# Fitting a nanobody to a ribonuclease P protein

An exposed strand offers backbone hydrogen bonds to a partner that lines up with it, while a helical surface of mixed nonpolar and charged residues calls for matching side chains. This site on the ribonuclease P protein component of a Rhodospirillaceae bacterium posed both problems at once.

Target: MPQTALISVLKKRSEFTAVSAVRKRFVTPGFIMQIAPRDPSLTPPIAYGLTTSKKMVSNLAVDRNRARRRLRALVQEYLPALGAPHTNYVFLARKEILSLPHATLRQDLEKAIQRLKL

Starting nanobody: QVQLQESGGGLVQAGGSLRLSCAASGRTSNVRAMAWFRQTPGKEREFVAAIILRIDRTLYADSVKGRLTISRGNAKNTVSLQMNVLKPDDTAVYYCAAFDPRGDIIYIYWGQGTQVTVSS

Folding the sequences together gives this model.
């Protein structure tokens, strides 16, 4: 059986800006999730991006890197099963992701992906 | 590089039960989650249930909560779907899936599917 790519990563700043411009978001204590339509001709059908800004997370790069790792792990666990096809996702880390329990972050991510629709 | 073998489908009366099984073989070391999807003719495959293998976290579509249960099987890289209180709307081909992250890209592997038919 051939493997199929399901999810890739957003790379360009313009892609992040385009998602933000749709203004569809779900706010949690540890992160904000934004969604936008993804061109149906694109492969893979789902993509995600992560943002770890100084303003929202920390002036310290070590903190931003840890926030990114925690958010990436959560997203990769849940997006394959729950993510909608033809959708771009952007996740913006918030400072609290550094200290919130993993169980809380998981519950919040499940809720966000299941409830926010285009 | 990952092969999935489903079993356990069949015909059952409404209100009845079935247990589906799926075994993953091949290069399974990077498989992080396994799942069941289902499909009726003319519709896209729909998510049914998943298990995140490292932490045993189960996830369900709203339409099946309380009736269907995904669990690990006895053998390594095996998952089961216990299907209780089946309804005619549960009739579909059920596909096992495995999610395999490779760097930033997440791949999905599919089984061949097993038919579940629920008669009224």
């Amino acid at each position: 059986m051939p493997q199929t790519a399901l999810i890739s990563v957003l790379k360009k700043r313009s892609e992040f800006t385009a998602v933000s411009a749709v203004r569809k978001r779900f706010v949690t204590p540890g992160f904000i999730m934004q969604i936008a339509p993804r061109d149906p001709s694109l492969t893979p059908p789902i993509a995600y991006g992560l943002t770890t800004s100084k303003k929202m997370v920390s002036n310290l790069a070590v903190d931003r890197n840890r926030a990114r790792r925690r958010l990436r792990a959560l997203v990769q666990e849940y997006l394959p099963a729950l993510g909608a096809p033809h959708t771009n996702y952007v996740f913006l880390a918030r400072k609290e992701i550094l200290s919130l329990p993993h169980a809380t972050l998981r519950q919040d991510l499940e809720k966000a992906i299941q409830r926010l629709k285009l | 590089q990952v092969q999935l073998q489903e079993s356990g489908g069949g015909l059952v009366q409404a209100g009845g039960s079935l247990r589906l099984s799926c075994a993953a073989s091949g290069r399974t070391s990077n498989v992080r989650a396994m799942a069941w999807f289902r499909q009726t003719p003319g519709k896209e495959r729909e998510f049914v249930a998943a298990i995140i293998l490292r932490i045993d976290r189960t996830l369900y579509a709203d339409s099946v909560k309380g009736r269907l249960t995904i669990s690990r099987g006895n053998a390594k890289n095996t998952v089961s779907l216990q299907m209780n209180v089946l309804k005619p709307d549960d009739t579909a081909v059920y596909y096992c899936a495995a999610f395999d992250p490779r760097g930033d890209i997440i791949y999905i592997y599919w089984g061949q599917g097993t038919q579940v038919t629920v008669s009224s």

Residues are numbered sequentially along each chain, without an antibody numbering scheme. The binder's CDR3 loop initially ran along target residues Q3 to V9, while its CDR2 loop faced the helices bearing target E77, Y78, L82, R106 and E110. Every structure and outcome here came from computation, and none was measured in an experiment.

Each step introduced mutations into the reference, meaning the best binder design up to that point.

## 1. Y107N/Y109L

In CDR3, Y107 rested against target Q3 and A5, and Y109 both touched and hydrogen-bonded to that same glutamine. The calculation strongly disfavored the pair of mutations. No reliable binding geometry emerged, possibly because removing both rings left the target's N-terminal segment poorly supported.

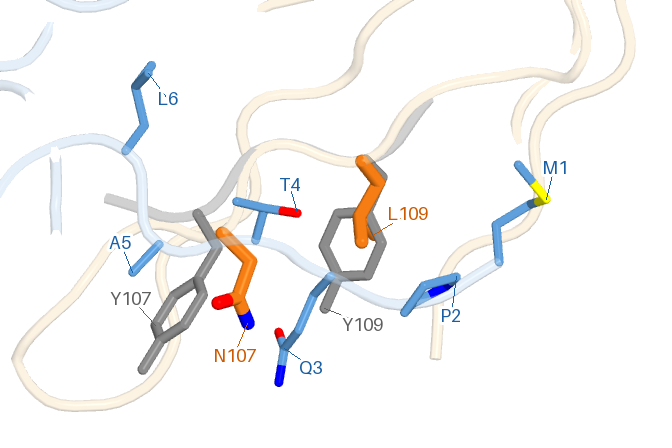
Y107N/Y109L overlaid on the reference pose near target Q3 and A5, with old side chains gray, new ones orange and target residues blue. Here and below, any dashes link polar atoms that lie close in one sampled model; the text goes by what most predictions agree on, which may be fewer bonds.

## 2. D104Q/I108L

Binder D104 touched target V9 and formed a salt bridge with target R72; binder I108 paired its backbone with target T4 and contacted T4 and L6. Predicted affinity fell sharply, and the variant could not be placed with confidence. Either the lost charge or the altered branching could have been responsible.

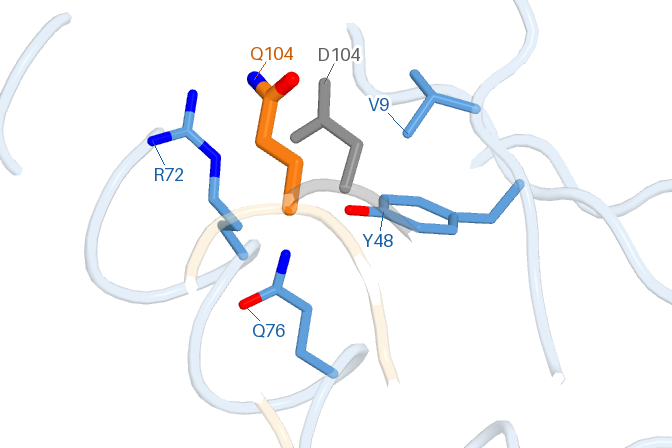
D104Q beside target V9, Y48, R72 and Q76.

## 3. R54F/G103H

R54 in CDR2 formed a salt bridge with target E77 but sat near the like-charged target R106. The backbone of binder G103 hydrogen-bonded to target R72. This variant came out far behind in the prediction, with no dependable pose. Any relief of repulsion may have been outweighed by losing the salt bridge or glycine's flexibility.

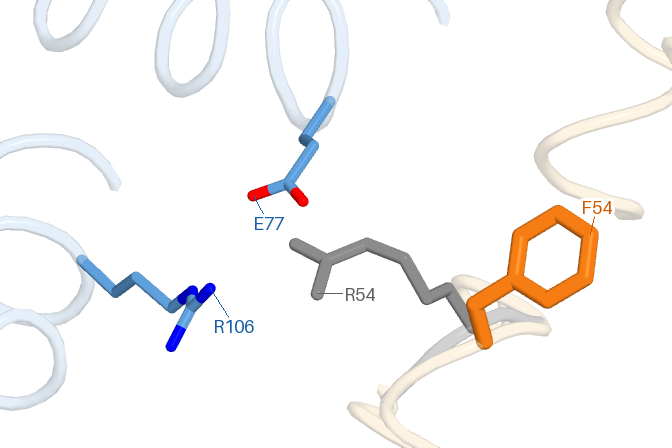
R54F overlaid on the reference pose near target E77 and R106.

## 4. D104S/I106Y

Binder D104, the partner of target R72, changed along with I106, which paired its backbone with target L6 and I7 and nestled against target I7, Q76 and P80. The design underperformed badly in silico. Its placement was uncertain, but tyrosine plausibly needed more room than the gap between strand and helix allowed.

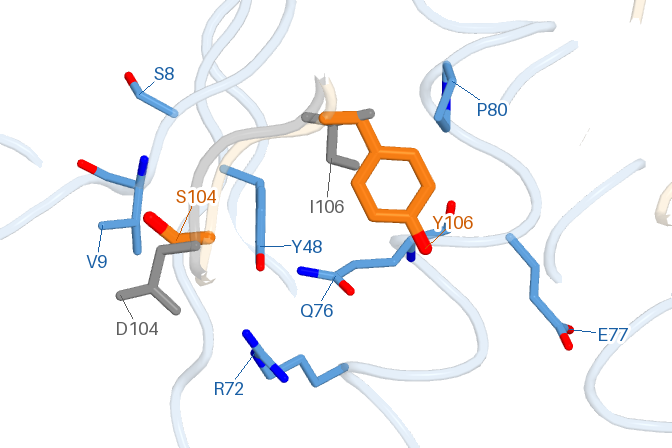
D104S/I106Y overlaid on the reference pose near target V9, R72, Q76 and P80.

## 5. F99Y/I105L/I106Q

Within CDR3, F99 lay against target L6, P80 and A81, I105 against target A5, and I106 between the target's strand and helix. The variant was predicted to bind much worse and had no trustworthy pose. Placing a hydroxyl and an amide in largely nonpolar surroundings may have been costly.

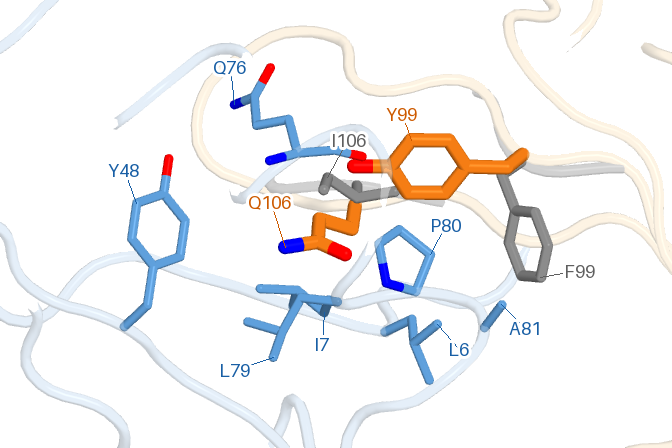
F99Y/I106Q overlaid on the reference pose near target L6, I7, P80 and A81.

## 6. D104N/I106L

These mutations neutralized binder D104 opposite target R72 and moved the branch point of binder I106 beside target I7, Q76 and P80. Predicted affinity dropped steeply, leaving the geometry unresolved. Both side chains kept roughly their size, so charge or shape was the likelier cause.

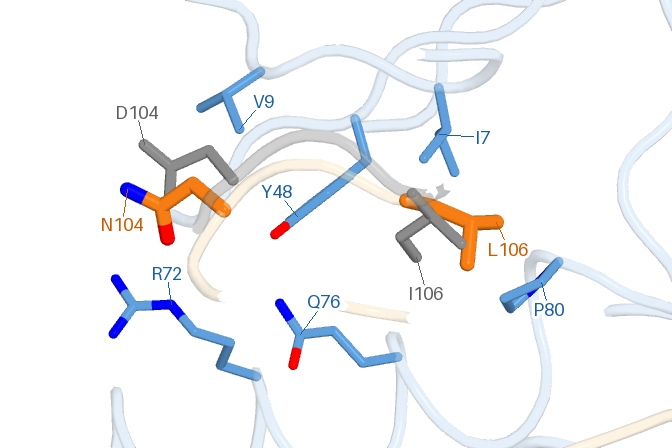
D104N/I106L among target I7, V9, R72, Q76 and P80.

## 7. G103S/I108L

Binder G103 used its backbone to reach target R72, while binder I108 lay along target T4 and L6. The combination was heavily disfavored by the calculation, and no credible complex appeared. Serine might have restricted the loop's turn, although I108L, shared with step 2, was also a suspect.

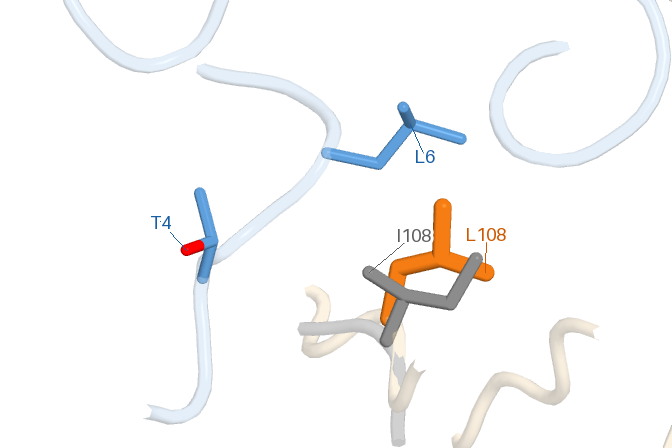
I108L next to target T4 and L6.

## 8. A33S/G103R/I108T

A33 in CDR1 had no consistent target contact; binder G103 and I108 engaged target R72 and the target's T4/L6 patch, respectively. The design finished far behind in the prediction. Without a reliable pose, strain from replacing glycine remained only one possible explanation. The starting design was still the reference.

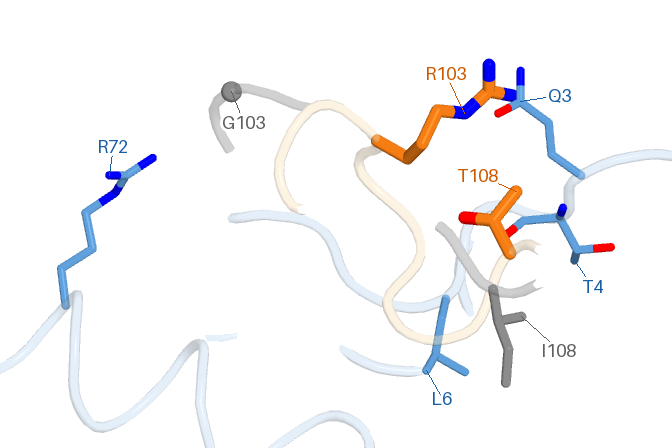
G103R/I108T overlaid on the reference pose near target T4, L6 and R72.

## 9. R102N/Y109S

In CDR3, R102 made no lasting contact with the target, whereas Y109 leaned on target Q3 and hydrogen-bonded to it. Predicted affinity rose, and this variant became the reference.

Binder N102 likewise had no regular partner, and S109 only grazed target P2 and Q3, but binder D100 gained a hydrogen bond to target Q3. That bond may have compensated for the tyrosine. Removing a positive charge may also have suited this basic target, though neither mutation was tested alone.

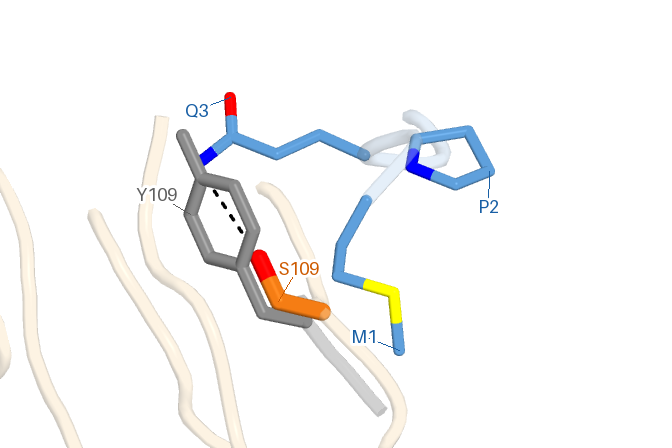
Y109S beside target M1, P2 and Q3.

## 10. I55L/D104Q/I106Y

I55 in CDR2 touched target R106. In the new reference, binder D104 contacted target V9 and formed its salt bridge with target K11, while binder I106 still sat between strand and helix. The variant was predicted to bind far worse, and its position was indeterminate. As in step 4, a lost charge combined with a bulky ring offered a plausible reason.

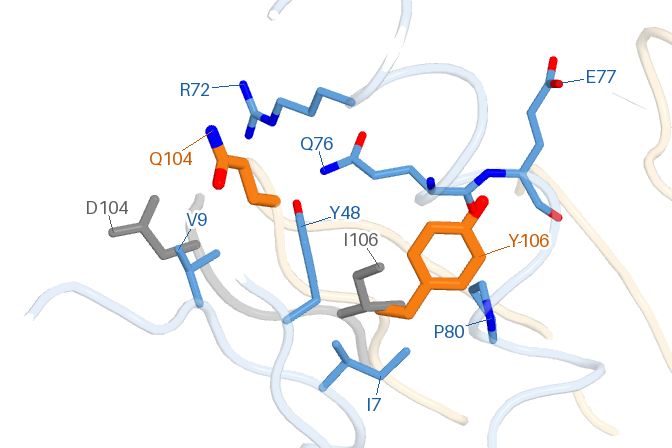
D104Q/I106Y overlaid on the reference pose near target I7, V9, Q76 and P80.

## 11. R57F/I105R

R57 in CDR2 contacted target Y78 and formed a salt bridge with target E110, and binder I105 lay against target A5 and S8. The pair underperformed in silico by a wide margin.

Binder F57 met target Y78, R106 and E110 without the salt bridge, and binder R105 merely brushed target I7 and S8. Binder G103 gained a hydrogen bond to target Q76, and D104 gained links to target Y48 and R72. However, binder F47 lost target L82, and binder I55 lost target R106. The losses in packing and charge pairing apparently outweighed the gains.

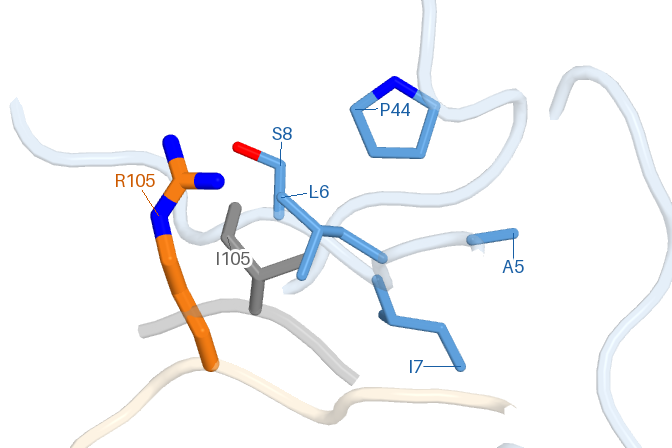
I105R alongside target A5, L6, I7 and S8.

## 12. I52K/G103Q/S109Y

I52 in CDR2 rested on target E77 and Y78. Binder G103 now lacked a stable contact, and S109 skimmed target P2 and Q3. The calculation strongly disfavored this set, so the step 9 design remained the reference.

The pose shifted, leaving binder K52 without a steady partner and Q103 scarcely reaching target R72 and Q76. Binder Y109 recovered its hydrogen bond to target Q3 as D100 lost its own, and binder I55 and L59 parted from target R106 and E110, respectively. Lysine at a packed position may have dislodged CDR2, despite the nearby glutamate.

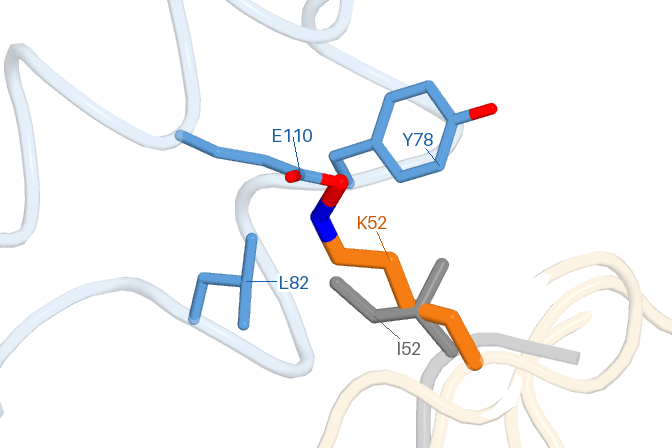
I52K near target Y78, L82 and E110, with the old binder overlaid on the new pose.

## 13. P101V/I106V/I108E

Binder P101 had no persistent contact. Binder I106 touched target I7, Q76 and P80, binder I108 touched target T4 and L6, and both paired with the target's backbone. The variant came out ahead in the prediction, and all three mutations were carried forward.

Binder V101 now contacted target Q76, which the shorter V106 had given up while retaining its other contacts. Binder E108 kept the backbone pairing and packing of its predecessor. The valines may have shared the surface more comfortably, and glutamate may have complemented the target's overall positive charge, but their contributions could not be separated.

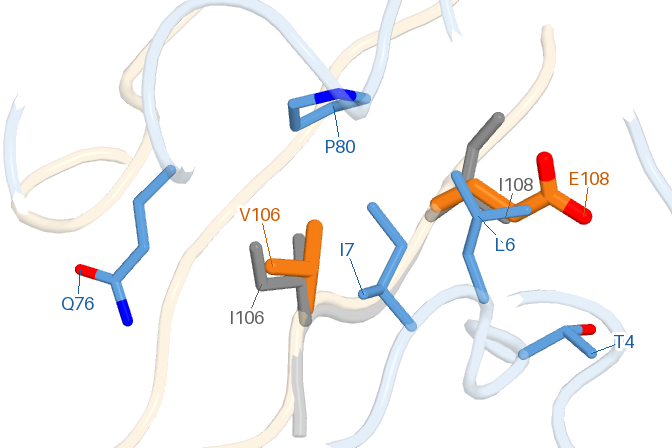
I106V/I108E against target T4, L6, I7, Q76 and P80.

## 14. L59Y/Y107W

L59 in CDR2 fitted against target Y78, L82 and E110, while binder Y107 covered target Q3, T4 and A5. Predicted affinity fell a long way, and no convincing arrangement was found. Both replacements were larger, so crowding at either patch was a reasonable guess.

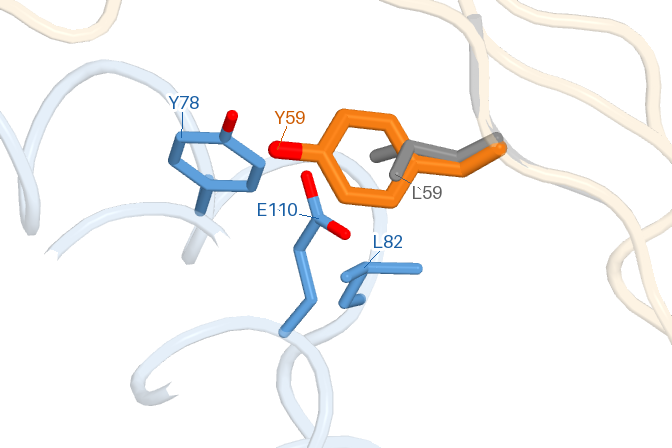
L59Y overlaid on the reference pose near target Y78, L82 and E110.

## 15. Y107F/S109W

Binder Y107 lay across target Q3 to A5, and binder S109 made only glancing contact with target Q3. This design was predicted to bind much worse than the step 13 reference. Its pose was too uncertain to show whether the missing hydroxyl or the bulky indole was responsible.

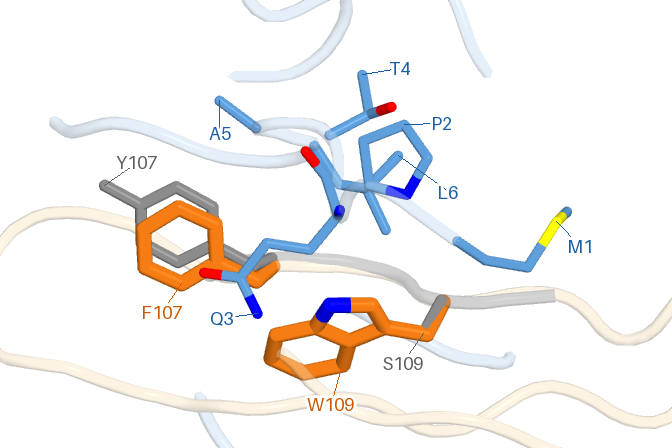
Y107F/S109W overlaid on the reference pose along target M1 to L6.

## 16. A33S/S109Y

A33 in CDR1 just reached target E77, and binder S109 lightly touched target Q3. The variant outperformed the reference in silico and replaced it.

Binder S33 grazed target E77 and P80, while Y109 again contacted and hydrogen-bonded to target Q3. The backbone of binder G103 gained a bond to target Q76, whereas binder D100 lost target Q3 and I105 lost target A5. The restored tyrosine may have helped, although its removal had accompanied a gain in step 9. Both mutations had also appeared in disfavored sets, a warning against judging a mutation by its group.

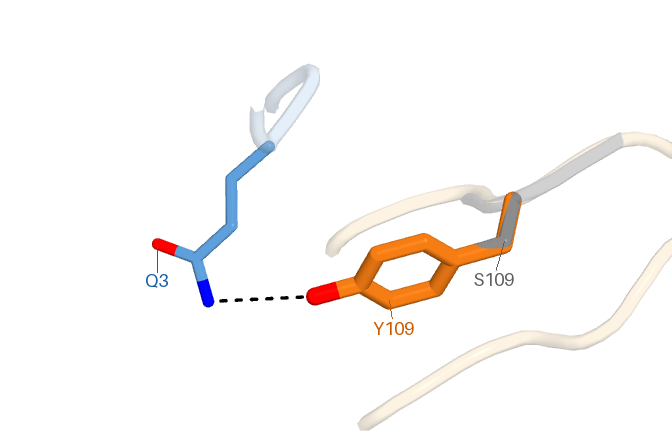
S109Y beside target Q3.

## What the predictions favored

The best design came from step 16. It differed from the start by A33S/P101V/R102N/I106V/I108E and was predicted to bind far better.

Final nanobody: QVQLQESGGGLVQAGGSLRLSCAASGRTSNVRSMAWFRQTPGKEREFVAAIILRIDRTLYADSVKGRLTISRGNAKNTVSLQMNVLKPDDTAVYYCAAFDVNGDIVYEYWGQGTQVTVSS

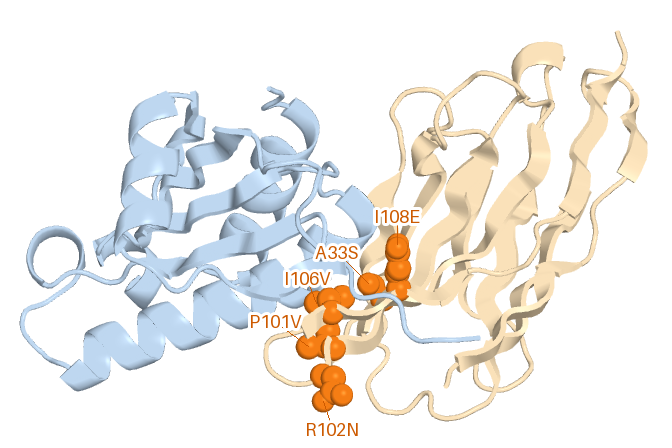
The final complex, with the target pale blue, the binder pale orange and side chains that differ from the start as orange spheres.

The predictions favored a CDR3 whose backbone paired with target T4, L6 and I7 through binder positions 106 and 108. Position 106 suited a compact, beta-branched residue, valine or isoleucine, while 108 accommodated glutamate as well as isoleucine. Around this pairing, binder F99 covered target L6, P80 and A81, binder V101 and R32 engaged target Q76, and tyrosines at binder 107 and 109 met target Q3, with serine also workable at 109.

On the helices, the favored designs kept aliphatic side chains at binder 52, 55 and 59, framework F47 against target L82, and binder R54 and R57 opposite target E77 and E110.

The calculation disfavored every set that replaced binder G103, D104, I105 or Y107, altered those CDR2 contacts, or put leucine, glutamine or tyrosine at 106. Because mutations always came in groups, these were cautions rather than proven individual effects. Overall, the predictions favored preserving the backbone pairing and the CDR2 salt bridges while avoiding extra bulk at closely packed positions.